The binder covers a patch of the target where hydrophobic side chains, among them leucines, an isoleucine and a tryptophan, lie between charged residues. The patch is formed by helices and loops near the N-terminus, together with a helix from the middle of the chain. The target is a retrotransposon gag domain-containing protein from Austropuccinia psidii MF-1, and the sequence used may be a single domain of it.

Target sequence: MGQALLKEVPKLEEWPHFSGEGEYEHMKFIRGINMIKEDFELPDRLVTAIFNTLFTRSAHRWYIKLRQEHGHQSWTRWKTQIIKK

The binder is a nanobody of 125 residues, with the starting sequence: EVQLLESGGGLVQPGGSLRLSCAASGRTRGIFAMGWFRQAPGKGREFVATIIWGDGSTYYGDSVKGRFTISRDNSKNTAYLQMNSLRAEDTAVYYCAAMVRVTLKFGNPEAYDYWGQGTQVTVSS

Predicted structure:
Amino acid sequence: MGQALLKEVPKLEEWPHFSGEGEYEHMKFIRGINMIKEDFELPDRLVTAIFNTLFTRSAHRWYIKLRQEHGHQSWTRWKTQIIKK
Amino acid sequence: EVQLLESGGGLVQPGGSLRLSCAASGRTRGIFAMGWFRQAPGKGREFVATIIWGDGSTYYGDSVKGRFTISRDNSKNTAYLQMNSLRAEDTAVYYCAAMVRVTLKFGNPEAYDYWGQGTQVTVSS
């Protein structure tokens, strides 16, 4: 299995998603993202690059609005925004 | 399953331009990045360019920087490779590839999970 290391990184569809519609969803999402980021030593830039896919339903509309208002934001700033929502 | 269909290849003179397209279909919601590799006769696959699907960030191989531009159309699930200032050494079969795992290994063909069948680009004087 010469591909074992690459196969250990979760597929994008297996990452946590955030709909903005579940109880305590924001803390589950943040913890899930942080765990993957730490386990695979992913830089913040990669994590924020996939948010267009990870935010769904009403959270996706909210994400688009924030991108229009603030442009690119760090994972730290995104965590603050997710907690306020 | 993701299916990738390249188009836009052909014969062009040195200094000319060509635009390749790669249309993705099937389970495209899981695509992290799409890119191009090329393979000239007798050589291995060479990284050309990749775009991250979610934020549009781009990465280029050293041999094509400044001449090639990768882009995407969100509404069509399609990536484009604009190739300018073409040279004879750009002659190759160009393969579209899709990556579904979140990684920085854009130059490594093993990181890409789906591949198109290729389109020929020939630069000839």

Residues are numbered sequentially along each chain, without an antibody numbering scheme. All structures and binding effects described here are predicted by computer, and none has been measured at the bench.

At the start, the binder's CDR3 runs along target residues L6 to L12 and reaches W15, P43, L46 and I50. In CDR1, R27 forms a salt bridge with target E13, and F32 rests against L46 and I50. CDR2 meets target A49. Each trial mutates the parent, meaning the best design so far, and is compared with it.

Trial 1 makes N108Y in CDR3, and predicted affinity rises. The asparagine only grazes target L6, and the tyrosine has no lasting contact with the target, although binder R101 now lies against target V9. The benefit may be indirect, perhaps through the shape of the loop. This variant becomes the parent.

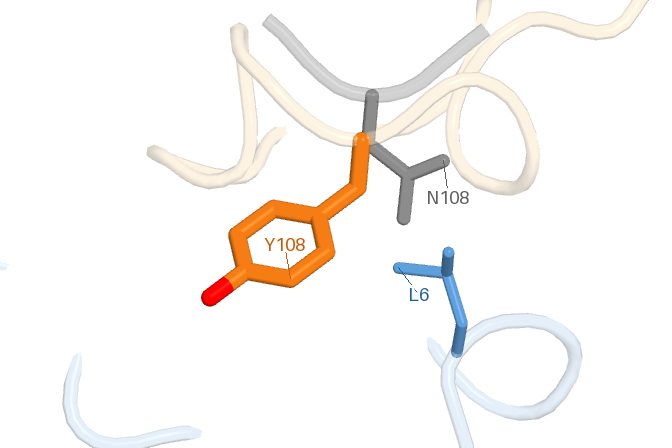
N108Y near target L6, with the old side chain in gray, the new one in orange and target residues in blue. The close-ups each come from a single predicted structure, whose polar contacts are dashed; the text follows the consensus of the predictions, so the two can differ.

Trial 2, R101G+K105Q in CDR3, is predicted to impair binding severely. In the parent, R101 hydrogen-bonds to the backbone of target K7 and V9 and lies against K7, V9 and K11, while binder K105 touches target L6. The variant cannot be placed reliably on the target. Losing the arginine is a plausible cause, but this pair alone cannot separate the two mutations.

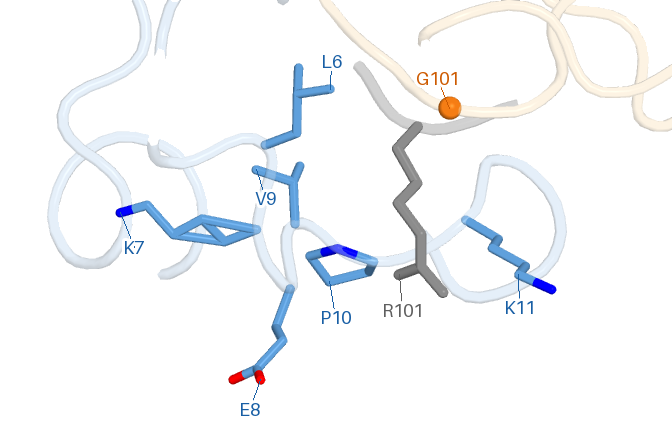
R101G beside target residues L6 to K11.

In trial 3, I52P in CDR2 is expected to reduce affinity. The isoleucine sits at the fringe of target L46 and A49, and proline keeps no stable contact there. Since so little contact is lost, the cost may lie in the backbone, which proline constrains and deprives of an amide hydrogen.

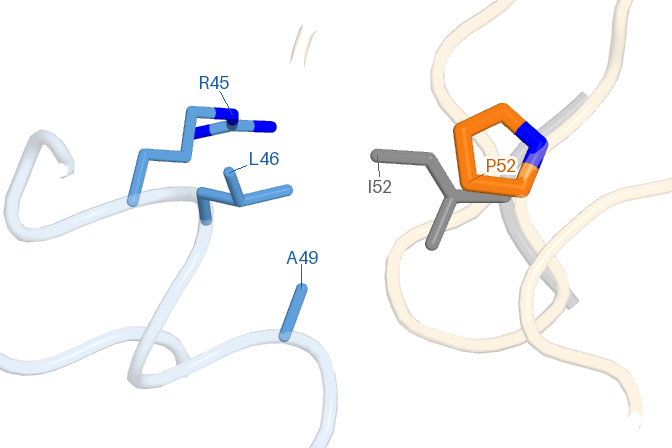
I52P near target R45, L46 and A49.

With V100T in CDR3, trial 4, predicted affinity falls. Threonine keeps the main-chain hydrogen bond to target L12 but loses valine's contact with K11. Next door, binder R101 gains a salt bridge with target E8, giving up its hydrogen bond to K7 and its packing against K7 and V9. Threonine resembles valine in shape, so its hydroxyl may be what suits the site poorly, and the new salt bridge does not appear to compensate.

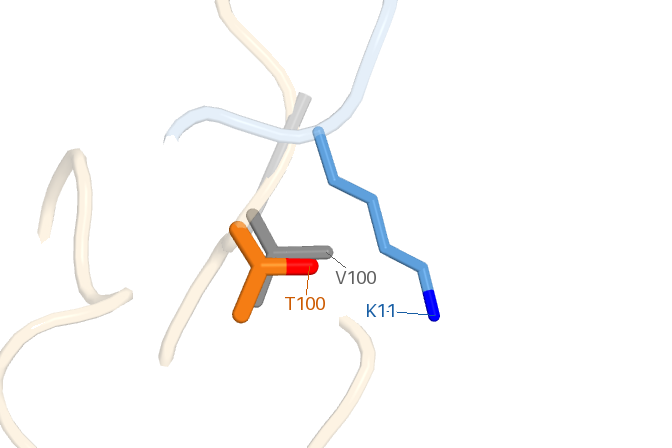
V100T beside target K11.

Trial 5 introduces G54S in CDR2 and leaves predicted affinity essentially unchanged. Glycine only brushes target A49 and N52, whereas serine hydrogen-bonds to the A49 backbone and touches I50. Binder F32 also gains contact with target L12. The added contacts bring no net benefit, possibly because burying a hydroxyl or losing glycine's flexibility offsets them. The mutation is not kept.

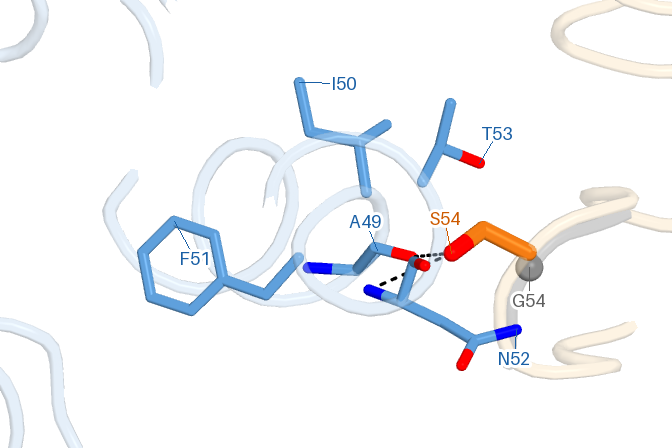
G54S beside target residues A49 to T53.

Trial 6 combines G30K+I52V, in CDR1 and CDR2, and is predicted to diminish binding. Where glycine skims target L12, lysine forms a salt bridge with E13. The shorter valine loses the faint contact with target L46 and stays only marginally near A49. Either mutation could be responsible, but the new charge pair is not enough to make the combination favorable.

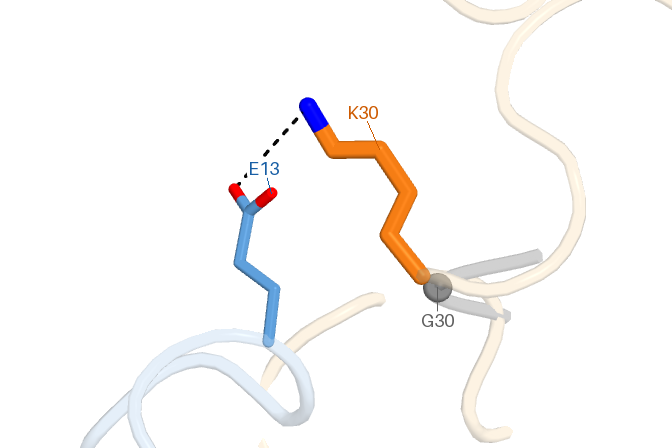
G30K beside target E13.

Trial 7, G30K+F32W in CDR1, is predicted to destabilize the complex greatly. The parent's F32 fits against target L46 and I50, and the variant has no dependable binding arrangement. G30K still allowed a defined complex in trial 6, so the bulkier tryptophan is the likelier culprit, though it is not tested alone.

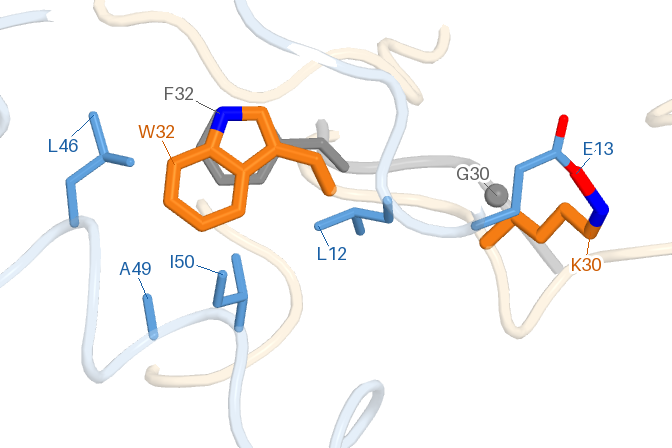
F32W and G30K with target L12, E13, L46, A49 and I50.

Trial 8 pairs G30P+V102Y, in CDR1 and CDR3, and predicted affinity falls sharply. In the parent, G30 hardly reaches target L12, while V102 nestles among L12, W15, L46 and I50. No clear binding mode emerges for the variant. Tyrosine could overfill that hydrophobic pocket and proline could distort CDR1, and this trial does not distinguish the two effects.

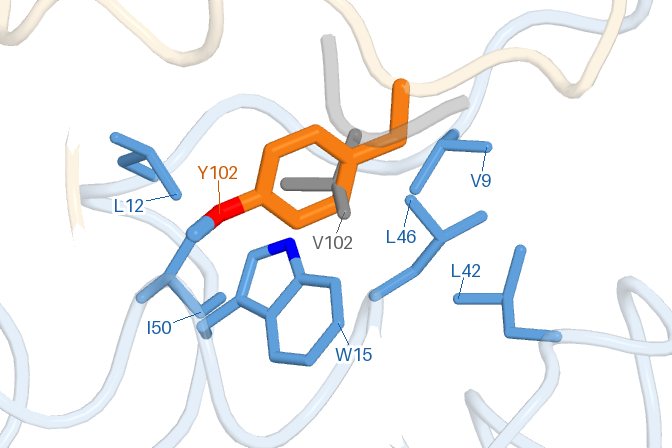
V102Y among target V9, L12, W15, L42, L46 and I50.

V100W, in trial 9, is expected to reduce affinity. Like valine, tryptophan lies against target K11 and keeps the main-chain hydrogen bond to L12, so the contacts do not account for the loss. Taken with V100T, the result suggests that this CDR3 position disfavors both a polar group and a very large ring.

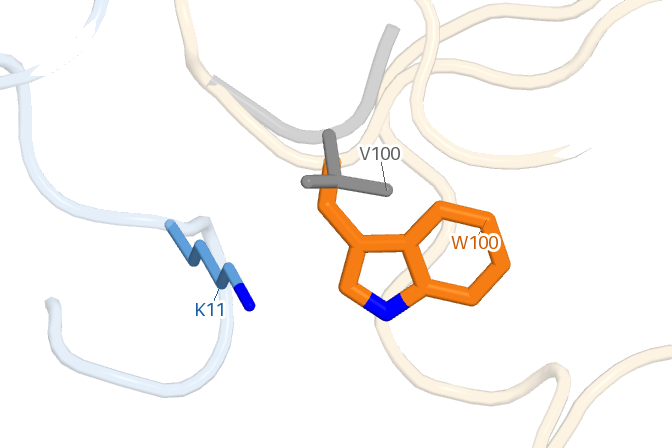
V100W beside target K11.

Trial 10 tests R101G alone, and it is predicted to diminish binding drastically. Glycine has no side chain to hydrogen-bond to the backbone of target K7 and V9 or to lie along K11, and the binder's placement becomes uncertain. R101G is therefore sufficient to produce a loss like that of trial 2. The arginine appears valuable even though it sits near the like charge of K11.

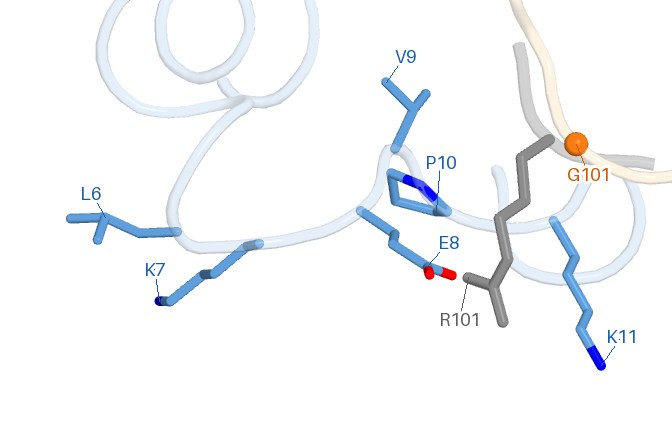
R101G with target L6, K7, E8, V9, P10 and K11.

In trial 11, V100T+R101G, predicted affinity again falls steeply. These adjacent CDR3 residues hold the target's K7 to L12 stretch in the parent, and the double mutant yields no trustworthy model of the complex. Each mutation is unfavorable alone, and combining them brings no rescue.

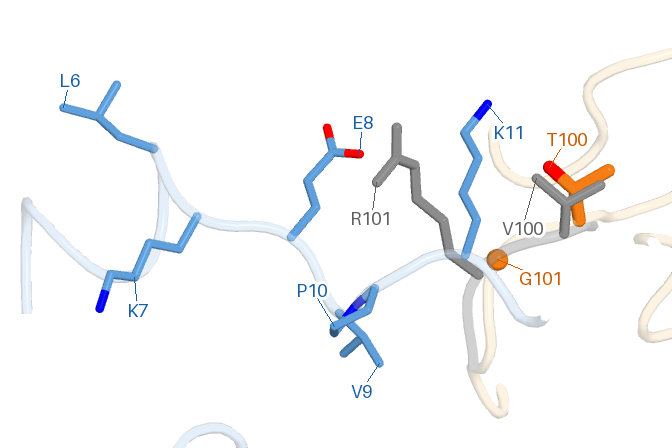
R101G and V100T beside target residues L6 to K11.

Trial 12 isolates V102Y, which is predicted to impair binding severely. Valine's compact, branched side chain fits among target L12, W15, L46 and I50, whereas the tyrosine variant finds no well-defined position. The pocket probably lacks room for the ring and its hydroxyl. This mutation is enough to explain trial 8, leaving the effect of G30P unknown.

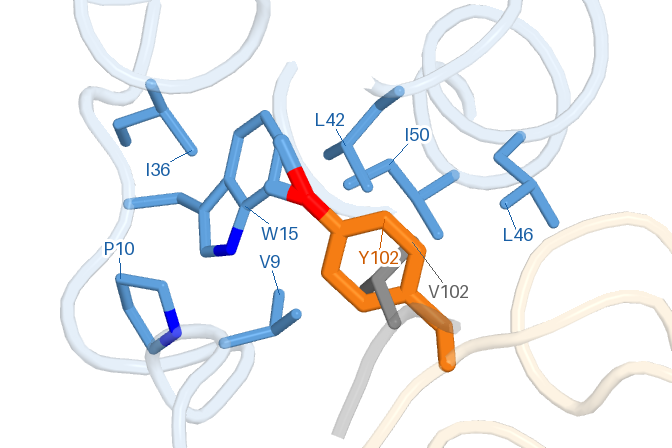
V102Y among target V9, P10, W15, I36, L42, L46 and I50.

R101F, in trial 13, is predicted to destabilize the complex greatly. Phenylalanine offers bulk and removes the positive charge near target K11, but it cannot donate hydrogen bonds to the backbone of K7 and V9. The variant cannot be positioned with any certainty, which suggests that size alone does not replace arginine's polar tip.

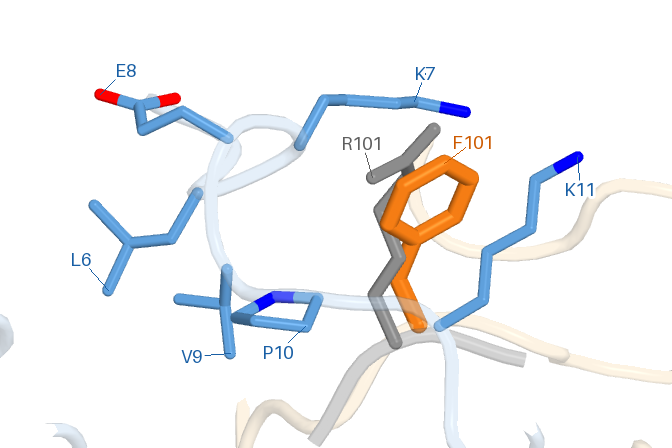
R101F beside target residues L6 to K11.

Trial 14 makes G30Y in CDR1 and is predicted to boost binding. Glycine scarcely meets target L12, but the tyrosine ring spreads across L12, E13 and T53. Binder R29 now touches target T53 and hydrogen-bonds to its backbone, and binder D55 gains a salt bridge with target R45. The ring seems to fill space left empty by glycine and help its neighbors settle. The new parent carries G30Y+N108Y.

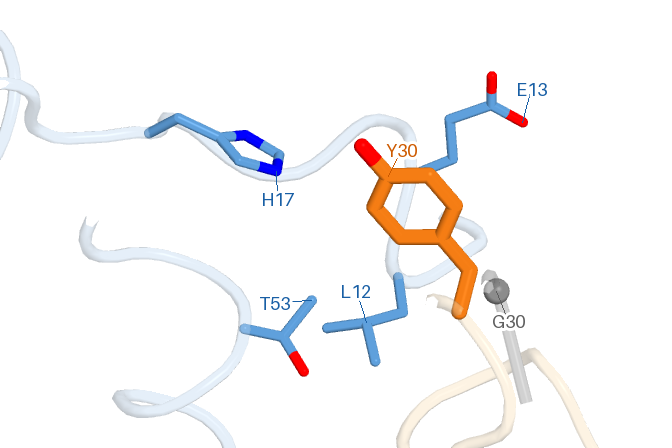
G30Y with target L12, E13, H17 and T53.

With L104F in CDR3, trial 15, predicted affinity falls. Leucine and phenylalanine both rest on target P43 and L46, so the larger side chain gains no new partner. The contacts leave the loss unexplained, though a flat, rigid ring may fit this surface less closely than leucine does.

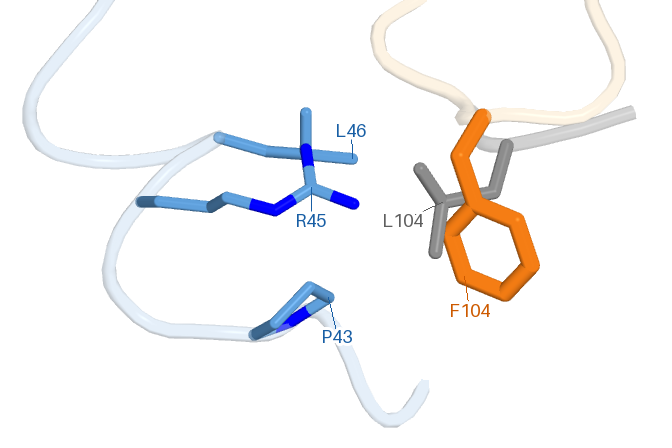
L104F beside target P43, R45 and L46.

Trial 16, Y108W in CDR3, has no appreciable effect on predicted affinity. Neither aromatic side chain holds a persistent contact with the target, consistent with an indirect role that either ring can serve. The parent keeps its tyrosine.

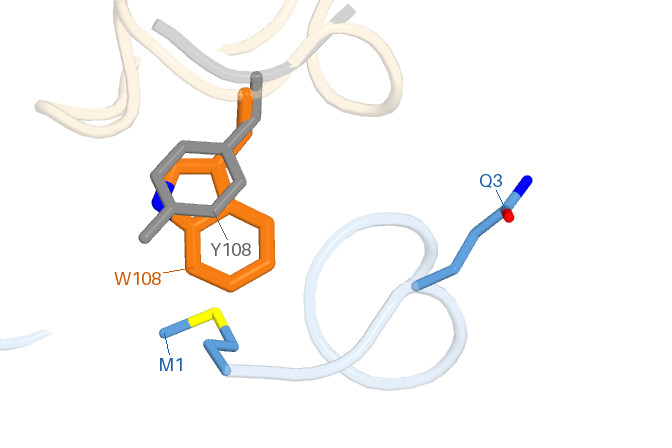
Y108W with target M1 and Q3.

Trial 17, V100L+G107D in CDR3, is expected to enhance affinity. Leucine preserves the contact with target K11 and the main-chain hydrogen bond to L12, and neither glycine nor aspartate at 107 engages the target steadily. Binder V102 gains a main-chain hydrogen bond with target P10, suggesting that the loop sits more snugly. Leucine, nonpolar and moderate in size, may suit a position where threonine and tryptophan fare poorly, but the credit cannot be divided between the mutations. Both pass into the parent.

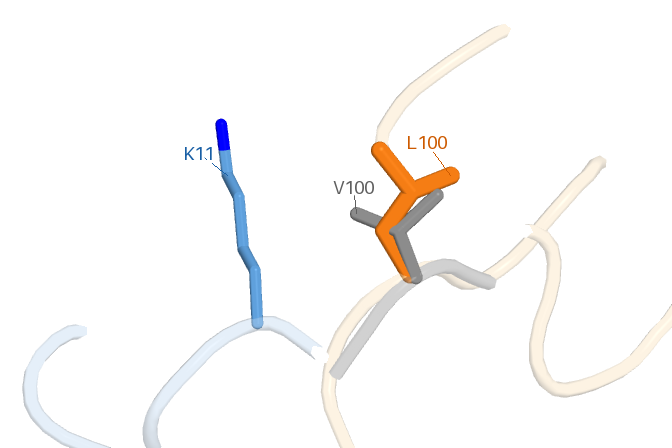
V100L beside target K11.

In trial 18, E110N in CDR3 leaves predicted binding about where it was. Glutamate lies at the edge of target Q3 and L6, and asparagine makes firmer contact with Q3. Elsewhere, binder Y59 loses a hydrogen bond to target R45. The gain and loss may roughly cancel, and the parent is retained.

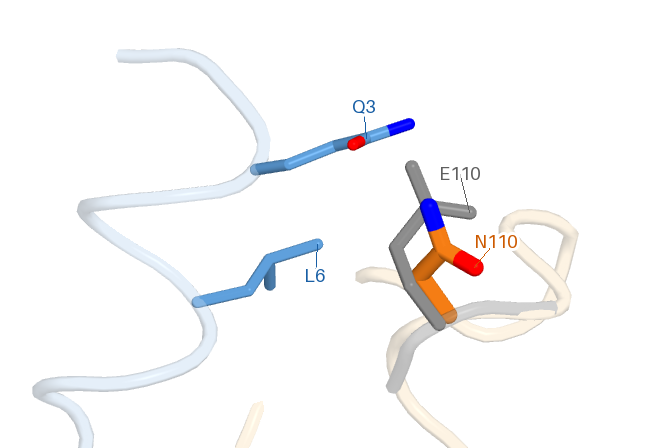
E110N near target Q3 and L6.

Trial 19 makes R101V, and predicted affinity falls sharply. Valine is short and nonpolar, unable to reproduce arginine's reach along target K7, V9 and K11 or its hydrogen bonds to the backbone. As with glycine and phenylalanine, no reliable complex emerges, pointing again to the need for a long hydrogen-bond donor.

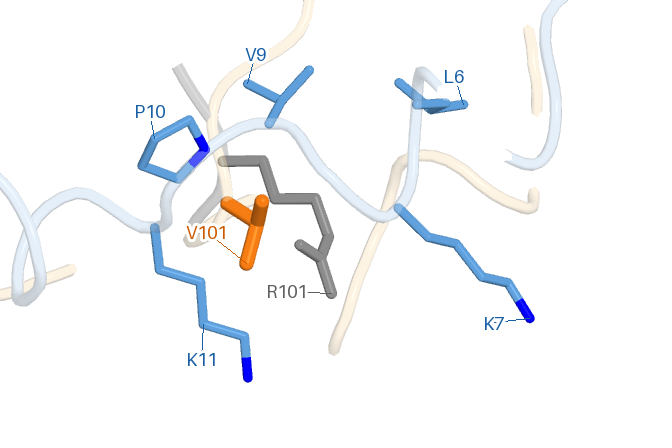
R101V laid onto the parent's pose, beside target L6, K7, V9, P10 and K11.

The best design overall is the one from trial 17, carrying G30Y+V100L+G107D+N108Y. It is predicted to bind far better than the starting nanobody, although its modelled interface is only moderately certain.

Final sequence: EVQLLESGGGLVQPGGSLRLSCAASGRTRYIFAMGWFRQAPGKGREFVATIIWGDGSTYYGDSVKGRFTISRDNSKNTAYLQMNSLRAEDTAVYYCAAMLRVTLKFDYPEAYDYWGQGTQVTVSS

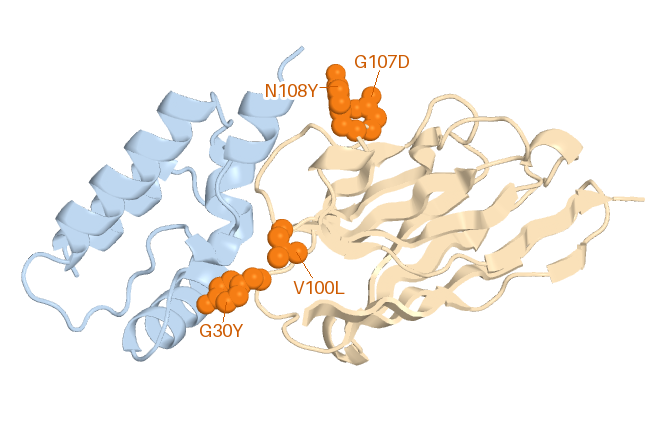
The final complex, with the target in pale blue, the binder in pale orange and the side chains that differ from the start as orange spheres.

For this target, the predictions favor a binder whose CDR3 follows the backbone from target K7 to L12 and places a compact hydrophobic side chain in the adjoining pocket. Binder R101 supplies the hydrogen bonds to target K7 and V9, and V102 fills the space among L12, W15, L46 and I50. A medium-sized aliphatic residue suits binder position 100, against target K11, and leucine suits 104, against P43 and L46.

Around this core, the predictions favor tyrosine at binder position 30, covering target L12, E13 and T53, with F32 retained against L46 and I50. The best design also has polar links from binder R27 to target E13, R29 to T53 and Y59 to R45. An aromatic residue at 108 appears to help indirectly, while D107 is supported only in combination with L100.

The changes to avoid most are replacing R101 with glycine or a hydrophobic residue and putting tyrosine at 102. Threonine or tryptophan at 100, phenylalanine at 104 and proline at 52 are also disfavored, and tryptophan at 32 is suspect. An added salt bridge or hydrogen bond does not by itself ensure better predicted binding on this surface.